Student: We are designing against a DUF2383 domain-containing protein from a Planctomycetales bacterium. The target sequence is: MDQNLPAALLRRIEELVDASYSGRDELYAAADQLTQEDHRQICQRLADQLANHATELQQLLLINEQVPVEPLDLYEIAERFFEIAKARDGEFGVLKTAEECEKVVRERLEEVIQEANEGDTHSLLERQRNDVVFGEQVLRSMRIASDGETAKLDE

The starting design, a 73-residue minibinder, is: SAREALREEMLGEIIRLLDDYLEARREAISEGVTAHAEFERRTSEPYRRAKDANTEYAERLQELIDAEADDDD

Predicted starting complex, target first:
């Protein structure tokens, strides 16, 4: 891992740690509101992935002699958002909201990637961005599959 | 339903492949792999398989949607 990163980049990496913790809590909350077991299992793994992203970034901060970012705990707030999404649009609503949460994380990663010089840090951030893109794509497939099913027909 | 059956088949496969990818990534991190080429060597194939499985799911899902629209005609 790179040492002696610029202070401006280190501040951006701290913000990514926060974004990764937020995404983790959001995807765990989504999993808890989903009713299909396969949907739950996907969101749990996507949340685990974001937790791993935060760990990777914290290790990078430690190597650069920064104080670790204190973990945020946003689960209860995220749970309320997903309860509303579920009440409005059921499984489809939860999946759509989860997809949007991943998109926010991806956008944050893309911003920081533009600020990182080529090297191990840039490669780490690209791999994290690729993980989030994959998560978006899976959630999109699941959302499309849920759209127009009997749960969305006039009951 | 046809969509339900497809979901169960394809998401089951994607979950297994995602587990493989997550394991490969965690192992590379825990072993201190920092070189991009070596990290890529360990993780690219599991990642590709997971991505391809979702691409197949999306394609087959679209075929079902198209077939359902044709039956309504």
């Amino acid at each position: 891992m790179d040492q002696n990163l610029p202070a401006a980049l280190l501040r951006r990496i701290e913000e990514l740690v926060d974004a990764s913790y937020s995404g983790r809590d959001e995807l765990y909350a989504a999993a808890d509101q989903l009713t299909q077991e396969d949907h739950r299992q996907i969101c749990q793994r996507l949340a685990d992935q974001l937790a791993n992203h935060a760990t990777e970034l914290q290790q990078l901060l430690l190597i650069n002699e920064q104080v670790p970012v204190e973990p945020l705990d946003l689960y209860e707030i995220a749970e309320r958002f997903f309860e509303i999404a579920k009440a409005r649009d059921g499984e489809f609503g939860v999946l759509k909201t989860a997809e949007e949460c991943e998109k926010v994380v991806r956008e944050r990663l893309e911003e920081v990637i533009q600020e990182a010089n080529e090297g191990d840090t840039h490669s780490l951030l690209e791999r994290q961005r690729n993980d989030v893109v994959f998560g978006e794509q899976v959630l999109r497939s699941m959302r499309i599959a849920s759209d127009g099913e009997t749960a969305k027909l006039d009951e | 339903s046809a969509r339900e059956a497809l979901r169960e088949e394809m998401l089951g496969e994607i979950i297994r492949l995602l587990d493989d990818y997550l394991e490969a990534r965690r192992e590379a991190i825990s072993e201190g792999v920092t070189a991009h080429a070596e990290f890529e060597r360990r993780t690219s194939e599991p990642y590709r398989r997971a991505k391809d499985a979702n691409t197949e799911y999306a394609e087959r899902l679209q075929e079902l949607i198209d077939a359902e629209a044709d039956d309504d005609d």

Where does it sit?

Tutor: Its two helices lie across a mostly helical site. The first meets target Asp38, Arg45, Glu56 and Asp131, and the second runs from target Ser123 past Phe134 to Ala145. All structures and binding effects here are computed, and nothing has been made or measured. Each step is compared with the reference, the best design so far.

Student: Is changing binder leucine 11 to valine predicted to give stronger binding?

Tutor: No, it appears weaker. Leucine rests against target Asp38 and Met142, while the shorter valine keeps only Asp38. Reduced packing may contribute, though that need not be the whole explanation.

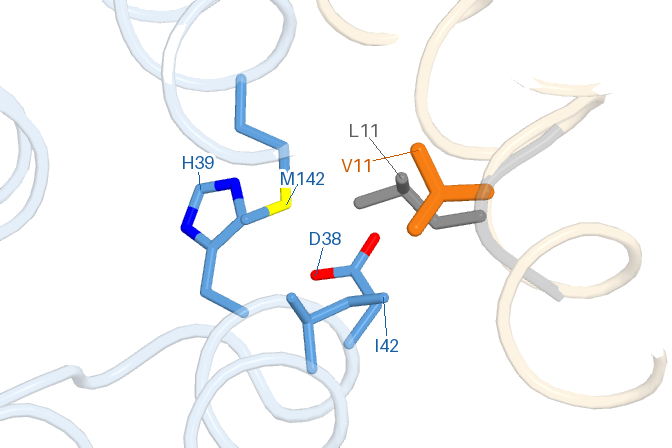
Leucine 11 to valine near target Asp38 and Met142, with the old side chain gray, the new one orange and target residues blue. In every panel, a dashed line is a polar contact in that particular model; a bond that most other predictions lack is treated as absent in the text.

Student: Does isoleucine 29 to leucine strengthen or weaken binding?

Tutor: Neither; predicted binding stays about the same. These similarly sized hydrophobic side chains both lean on target Glu56.

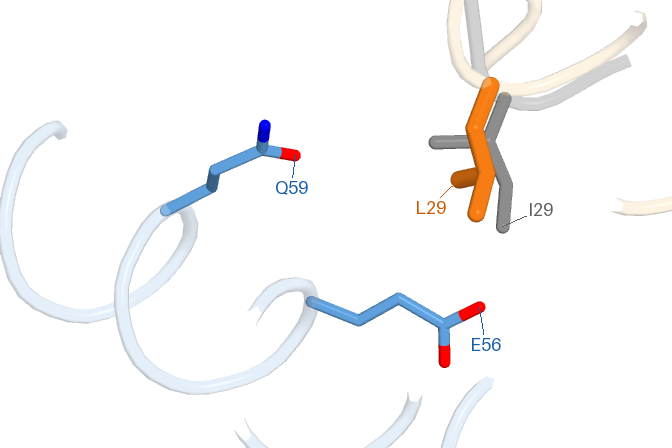
Isoleucine 29 to leucine near target Glu56 and Gln59.

Student: With leucine 11 to asparagine, isoleucine 15 to serine and asparagine 54 to leucine, does the binder become less sticky?

Tutor: Yes, far less in the prediction. No reliable pose emerges, so the new contacts are unknown. In the reference, binder Leu11 and Ile15 cover the patch around target Asp38, and binder Asn54 hydrogen-bonds to target Gln137 and Ser141. The blame cannot be divided among them.

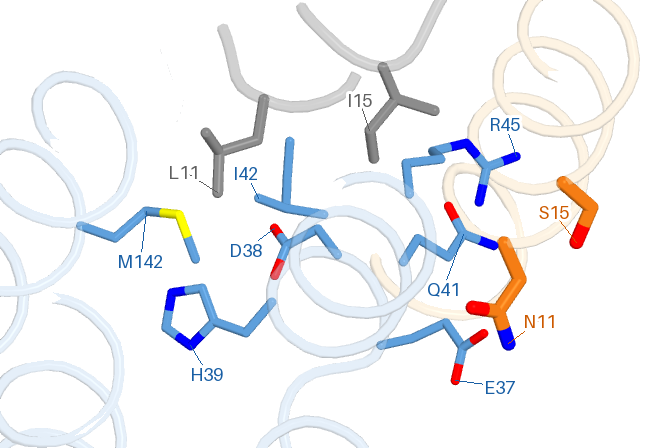
Leucine 11 to asparagine and isoleucine 15 to serine, laid onto the earlier pose near target Asp38, Ile42 and Arg45.

Student: What is the expected effect of arginine 25 to glutamine?

Tutor: It is expected to enhance binding, and this becomes the reference. Arginine forms salt bridges with target Glu56 and Asp131, but sits close to the positive target Arg127. Neutral glutamine hydrogen-bonds to target Gln49 and Asp131. Relief from repulsion plausibly outweighs the lost salt bridges.

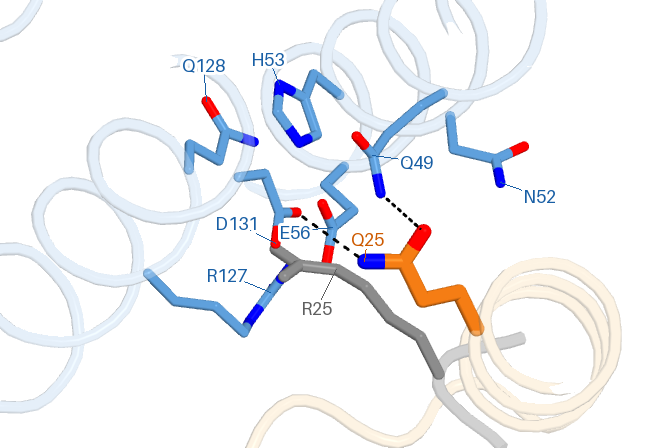
Arginine 25 to glutamine among target Gln49, Glu56, Arg127 and Asp131.

Student: Do threonine 34 to tyrosine, alanine 35 to asparagine and phenylalanine 39 to aspartate make a better binder?

Tutor: No, it is predicted to be much worse. Binder residue 34 moves from target Met1 to Glu56, and Asn35 picks up target Met1 and Ile63. Binder Phe39 lies against target Arg127, whereas aspartate finds no lasting partner despite its opposite charge. The pose also shifts, obscuring any single cause.

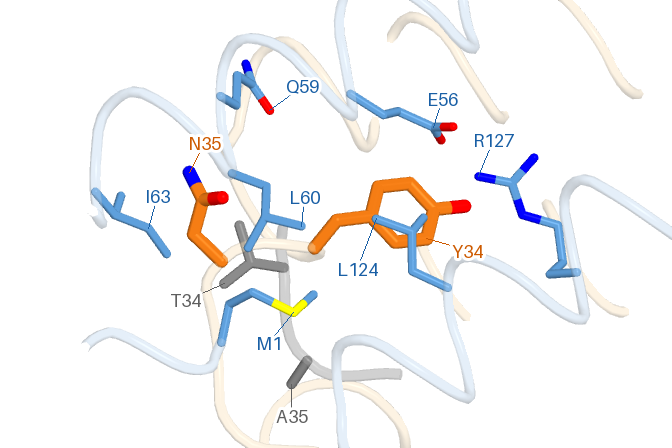
Threonine 34 to tyrosine and alanine 35 to asparagine near target Met1, Glu56 and Ile63.

Student: Do leucine 11 to aspartate, asparagine 54 to isoleucine and alanine 69 to histidine give stronger binding?

Tutor: No, predicted binding is comparable. Binder Asp11 loses target Met142 and sits beside the like-charged Asp38. Binder Ile54 trades hydrogen bonds for packing on target Phe134, Gln137 and Val138, while position 69 stays off the interface. A gain might offset a loss, but evidently losing Met142 need not sink a design.

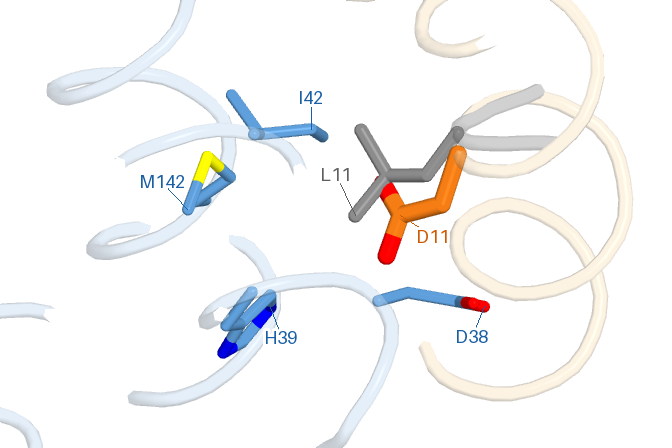
Leucine 11 to aspartate near target Asp38, Ile42 and Met142.

Student: Do leucine 11 to tyrosine, tyrosine 21 to histidine and tyrosine 57 to glutamine strengthen or weaken binding?

Tutor: They are predicted to weaken it greatly. Binder Tyr11 adds a hydrogen bond to target His39, but His21 loses the one tyrosine makes to target Asp131, and Gln57 no longer rests on target Ser141. The pose shifts, and binder Arg7 leaves target Asp38. Added contacts at one position can accompany a poorer fit overall.

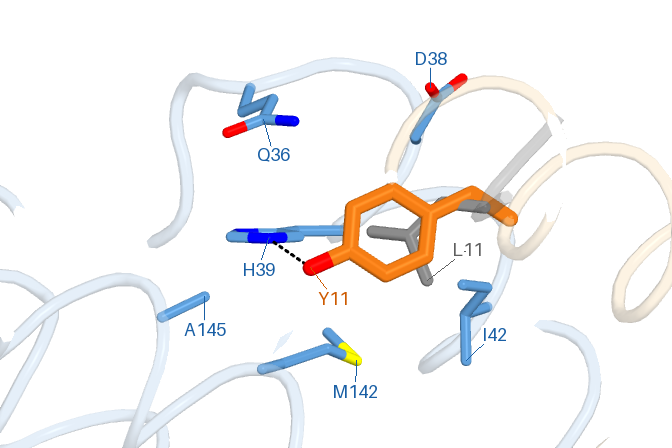
Leucine 11 to tyrosine near target Asp38, His39 and Met142.

Student: With arginine 26 to lysine, is the binder less sticky?

Tutor: No, it is modelled as about equally sticky. Both side chains are positive and only graze target Asn52.

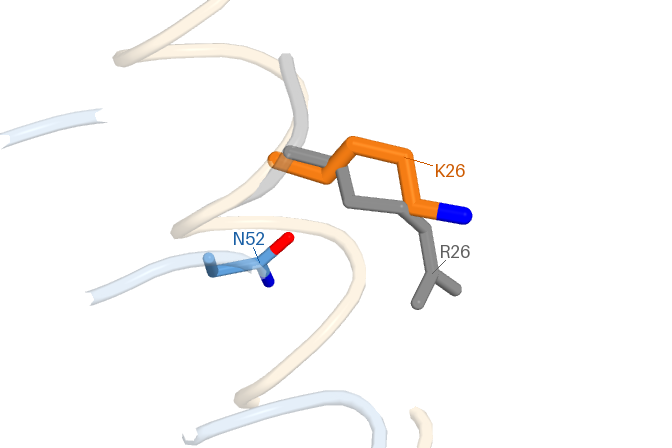
Arginine 26 to lysine beside target Asn52.

Student: What should I expect from histidine 36 to asparagine, lysine 51 to asparagine and isoleucine 65 to valine?

Tutor: Binding is expected to improve, and all three join Gln25 in the reference. Binder Asn36 reaches target Asp120 as well as Ser123. Position 51 draws back from target Phe134, and position 65 still just brushes target Ile144. Meanwhile binder Asn54 rearranges, giving up its bond to target Ser141 and gaining one to the Phe134 backbone. No single substitution can take the credit.

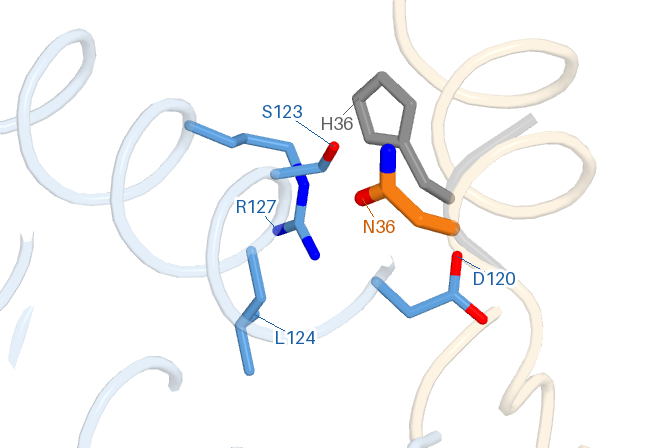
Histidine 36 to asparagine near target Asp120 and Ser123.

Student: Do alanine 35 to proline, tyrosine 47 to valine and asparagine 51 to glutamine make a better binder?

Tutor: No, it is predicted to be worse. Binder Pro35 gains packing on target Met1 and Leu124, and Gln51 on target Phe134. However, Val47 loses tyrosine's faint contact with target Asn130 and Asp131, and binder Gln25 loses its hydrogen bonds, which may matter more than the added packing.

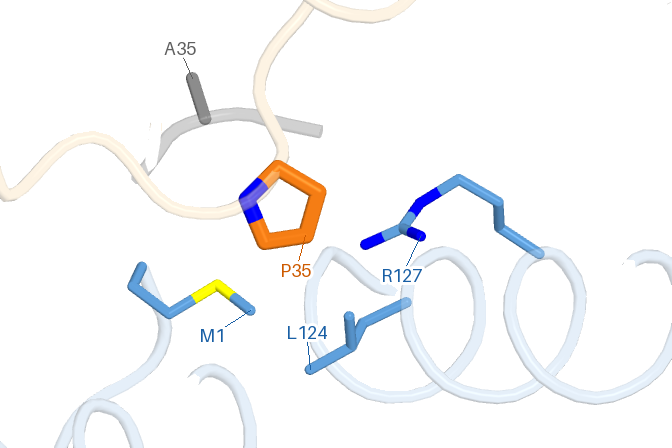
Alanine 35 to proline near target Met1 and Leu124, with the old binder laid onto the new pose.

Student: Does leucine 61 to valine give stronger binding?

Tutor: No, it appears comparable in the model. Valine keeps target Ser141 and Ala145 but loses Ile144, suggesting that a smaller hydrophobic group suffices here.

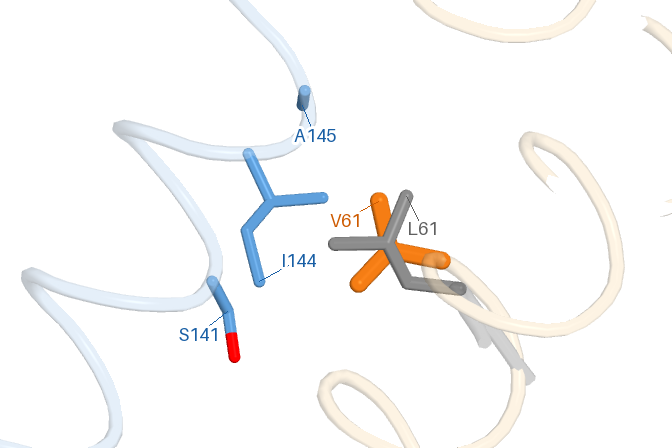
Leucine 61 to valine near target Ser141, Ile144 and Ala145.

Student: Does leucine 18 to tryptophan strengthen or weaken binding?

Tutor: Neither, by prediction. The large ring retains target Arg45 and Phe134 and extends to Gln49 and Asp131. There seems to be room for it, but the extra contact brings no clear reward.

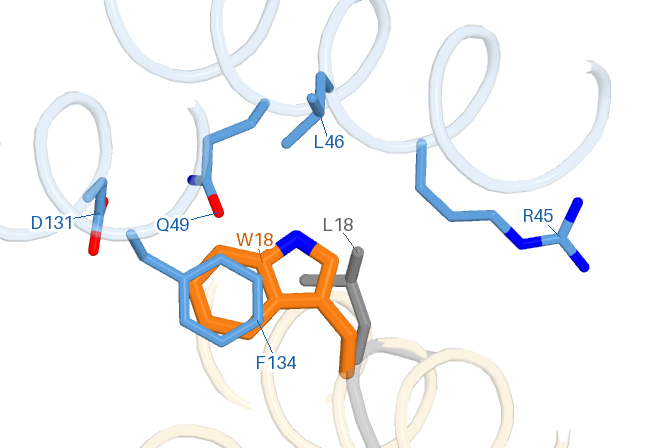
Leucine 18 to tryptophan among target Arg45, Gln49, Asp131 and Phe134.

Student: With aspartate 19 to glutamine, glutamine 25 to phenylalanine and asparagine 54 to leucine, is the binder less sticky?

Tutor: Yes, it is predicted to be much less sticky. Binder Gln19 cannot keep the salt bridge to target Arg45. Binder Phe25 replaces hydrogen bonds with packing on target Asn52, His53 and Glu56, and Leu54 keeps its packing but loses its hydrogen bonds. The pose shifts, perhaps because so many polar anchors go at once.

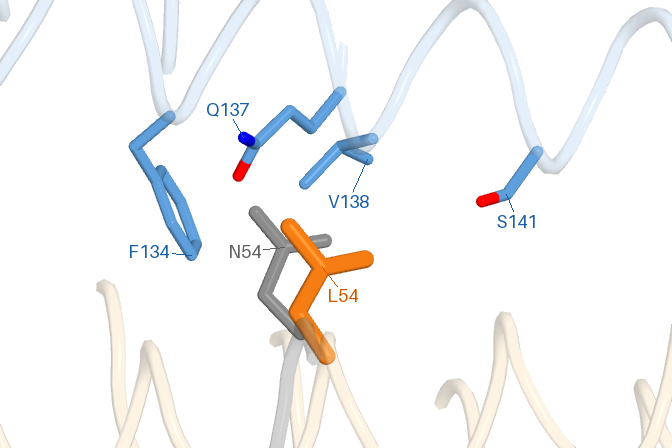
Asparagine 54 to leucine near target Phe134, Gln137 and Val138.

Student: What is the expected effect of arginine 3 to lysine, alanine 58 to valine and valine 65 to isoleucine?

Tutor: They are expected to diminish binding sharply. Binder Arg3 hydrogen-bonds to the backbone of target Ile144 and Asp147, while lysine holds no stable contact. Binder Val58 loses alanine's contact with target Gln137, and position 65 remains peripheral. Binder Gln25 again loses its hydrogen bonds, so the cause may be spread out.

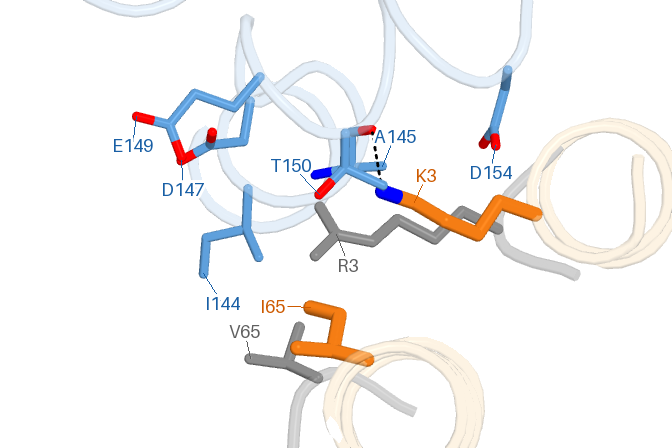
Arginine 3 to lysine and valine 65 to isoleucine near target Ile144, Ala145 and Asp147.

Student: Do arginine 3 to valine, glutamine 25 to tyrosine and asparagine 54 to phenylalanine make a better binder?

Tutor: No, it is predicted to be comparable. Binder Val3 keeps only target Ala145, so arginine's backbone bonds are dispensable in this combination. Binder Phe54 spreads over target Phe134, Gln137, Val138 and Ser141. Unlike phenylalanine at position 25, tyrosine hydrogen-bonds to target Glu56 and Arg127, which may help compensate.

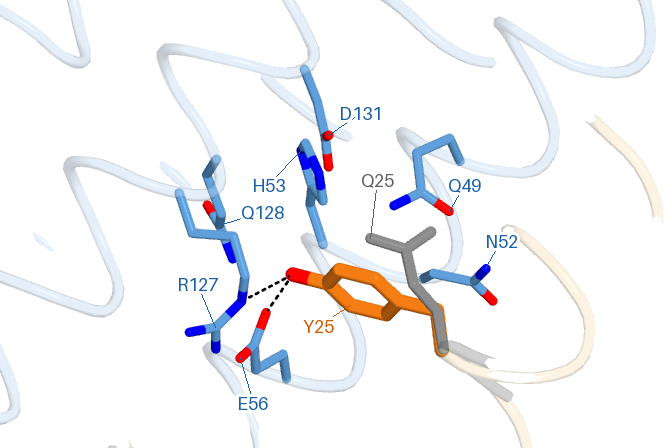
Glutamine 25 to tyrosine among target Gln49, Glu56 and Arg127.

Student: Does isoleucine 15 to aspartate give stronger binding?

Tutor: No, predicted binding is similar. Isoleucine lies across target Asp38, Gln41, Ile42 and Arg45, whereas aspartate forms a salt bridge with Arg45. The attraction plausibly makes up for the lost packing.

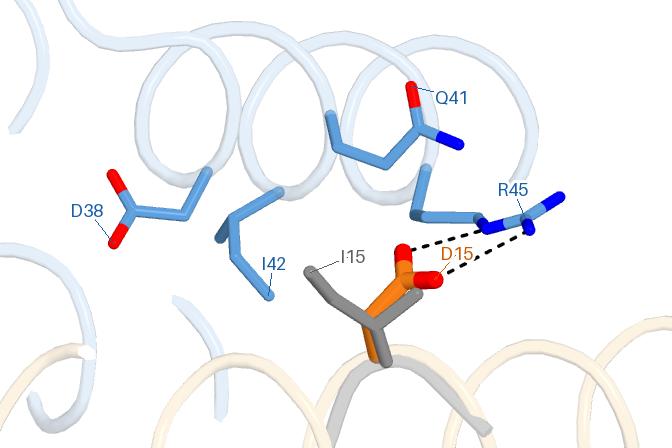
Isoleucine 15 to aspartate near target Asp38, Gln41, Ile42 and Arg45.

Student: Which design comes out best overall?

Tutor: The one carrying arginine 25 to glutamine, histidine 36 to asparagine, lysine 51 to asparagine and isoleucine 65 to valine. It is predicted to bind better than the start, with a confidently modelled interface. Its sequence is: SAREALREEMLGEIIRLLDDYLEAQREAISEGVTANAEFERRTSEPYRRANDANTEYAERLQELVDAEADDDD

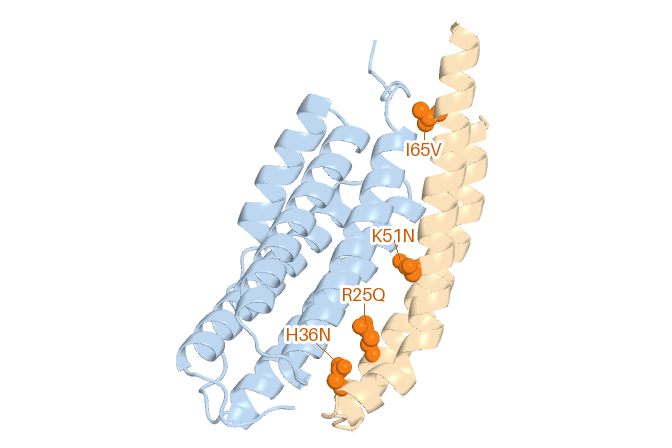
The final complex, with the target pale blue, the binder pale orange and side chains that differ from the start as orange spheres.

Student: What does this target want from a binder?

Tutor: The clearest preference in the predictions is a neutral hydrogen-bonding side chain at binder position 25, where target Asp131 and Arg127 bring opposite charges together. Leucine is favored over valine at position 11. Binder Asn36, Asn51 and Val65 are favored as a set.

The best model also pairs binder Arg7 with target Asp38, Asp19 with target Arg45, and Tyr21 with target Asp131. Binder Phe39 rests on target Arg127, Tyr57 on target Ser141, and Asn54 hydrogen-bonds around target Gln137, though their individual worth is untested. There is latitude elsewhere: position 15 accepts hydrophobic packing or a negative charge, and positions 18, 29 and 61 each accept another hydrophobic side chain.

The predictions argue against arginine at position 25, against removing several anchors together, and against assuming that more contact means tighter binding.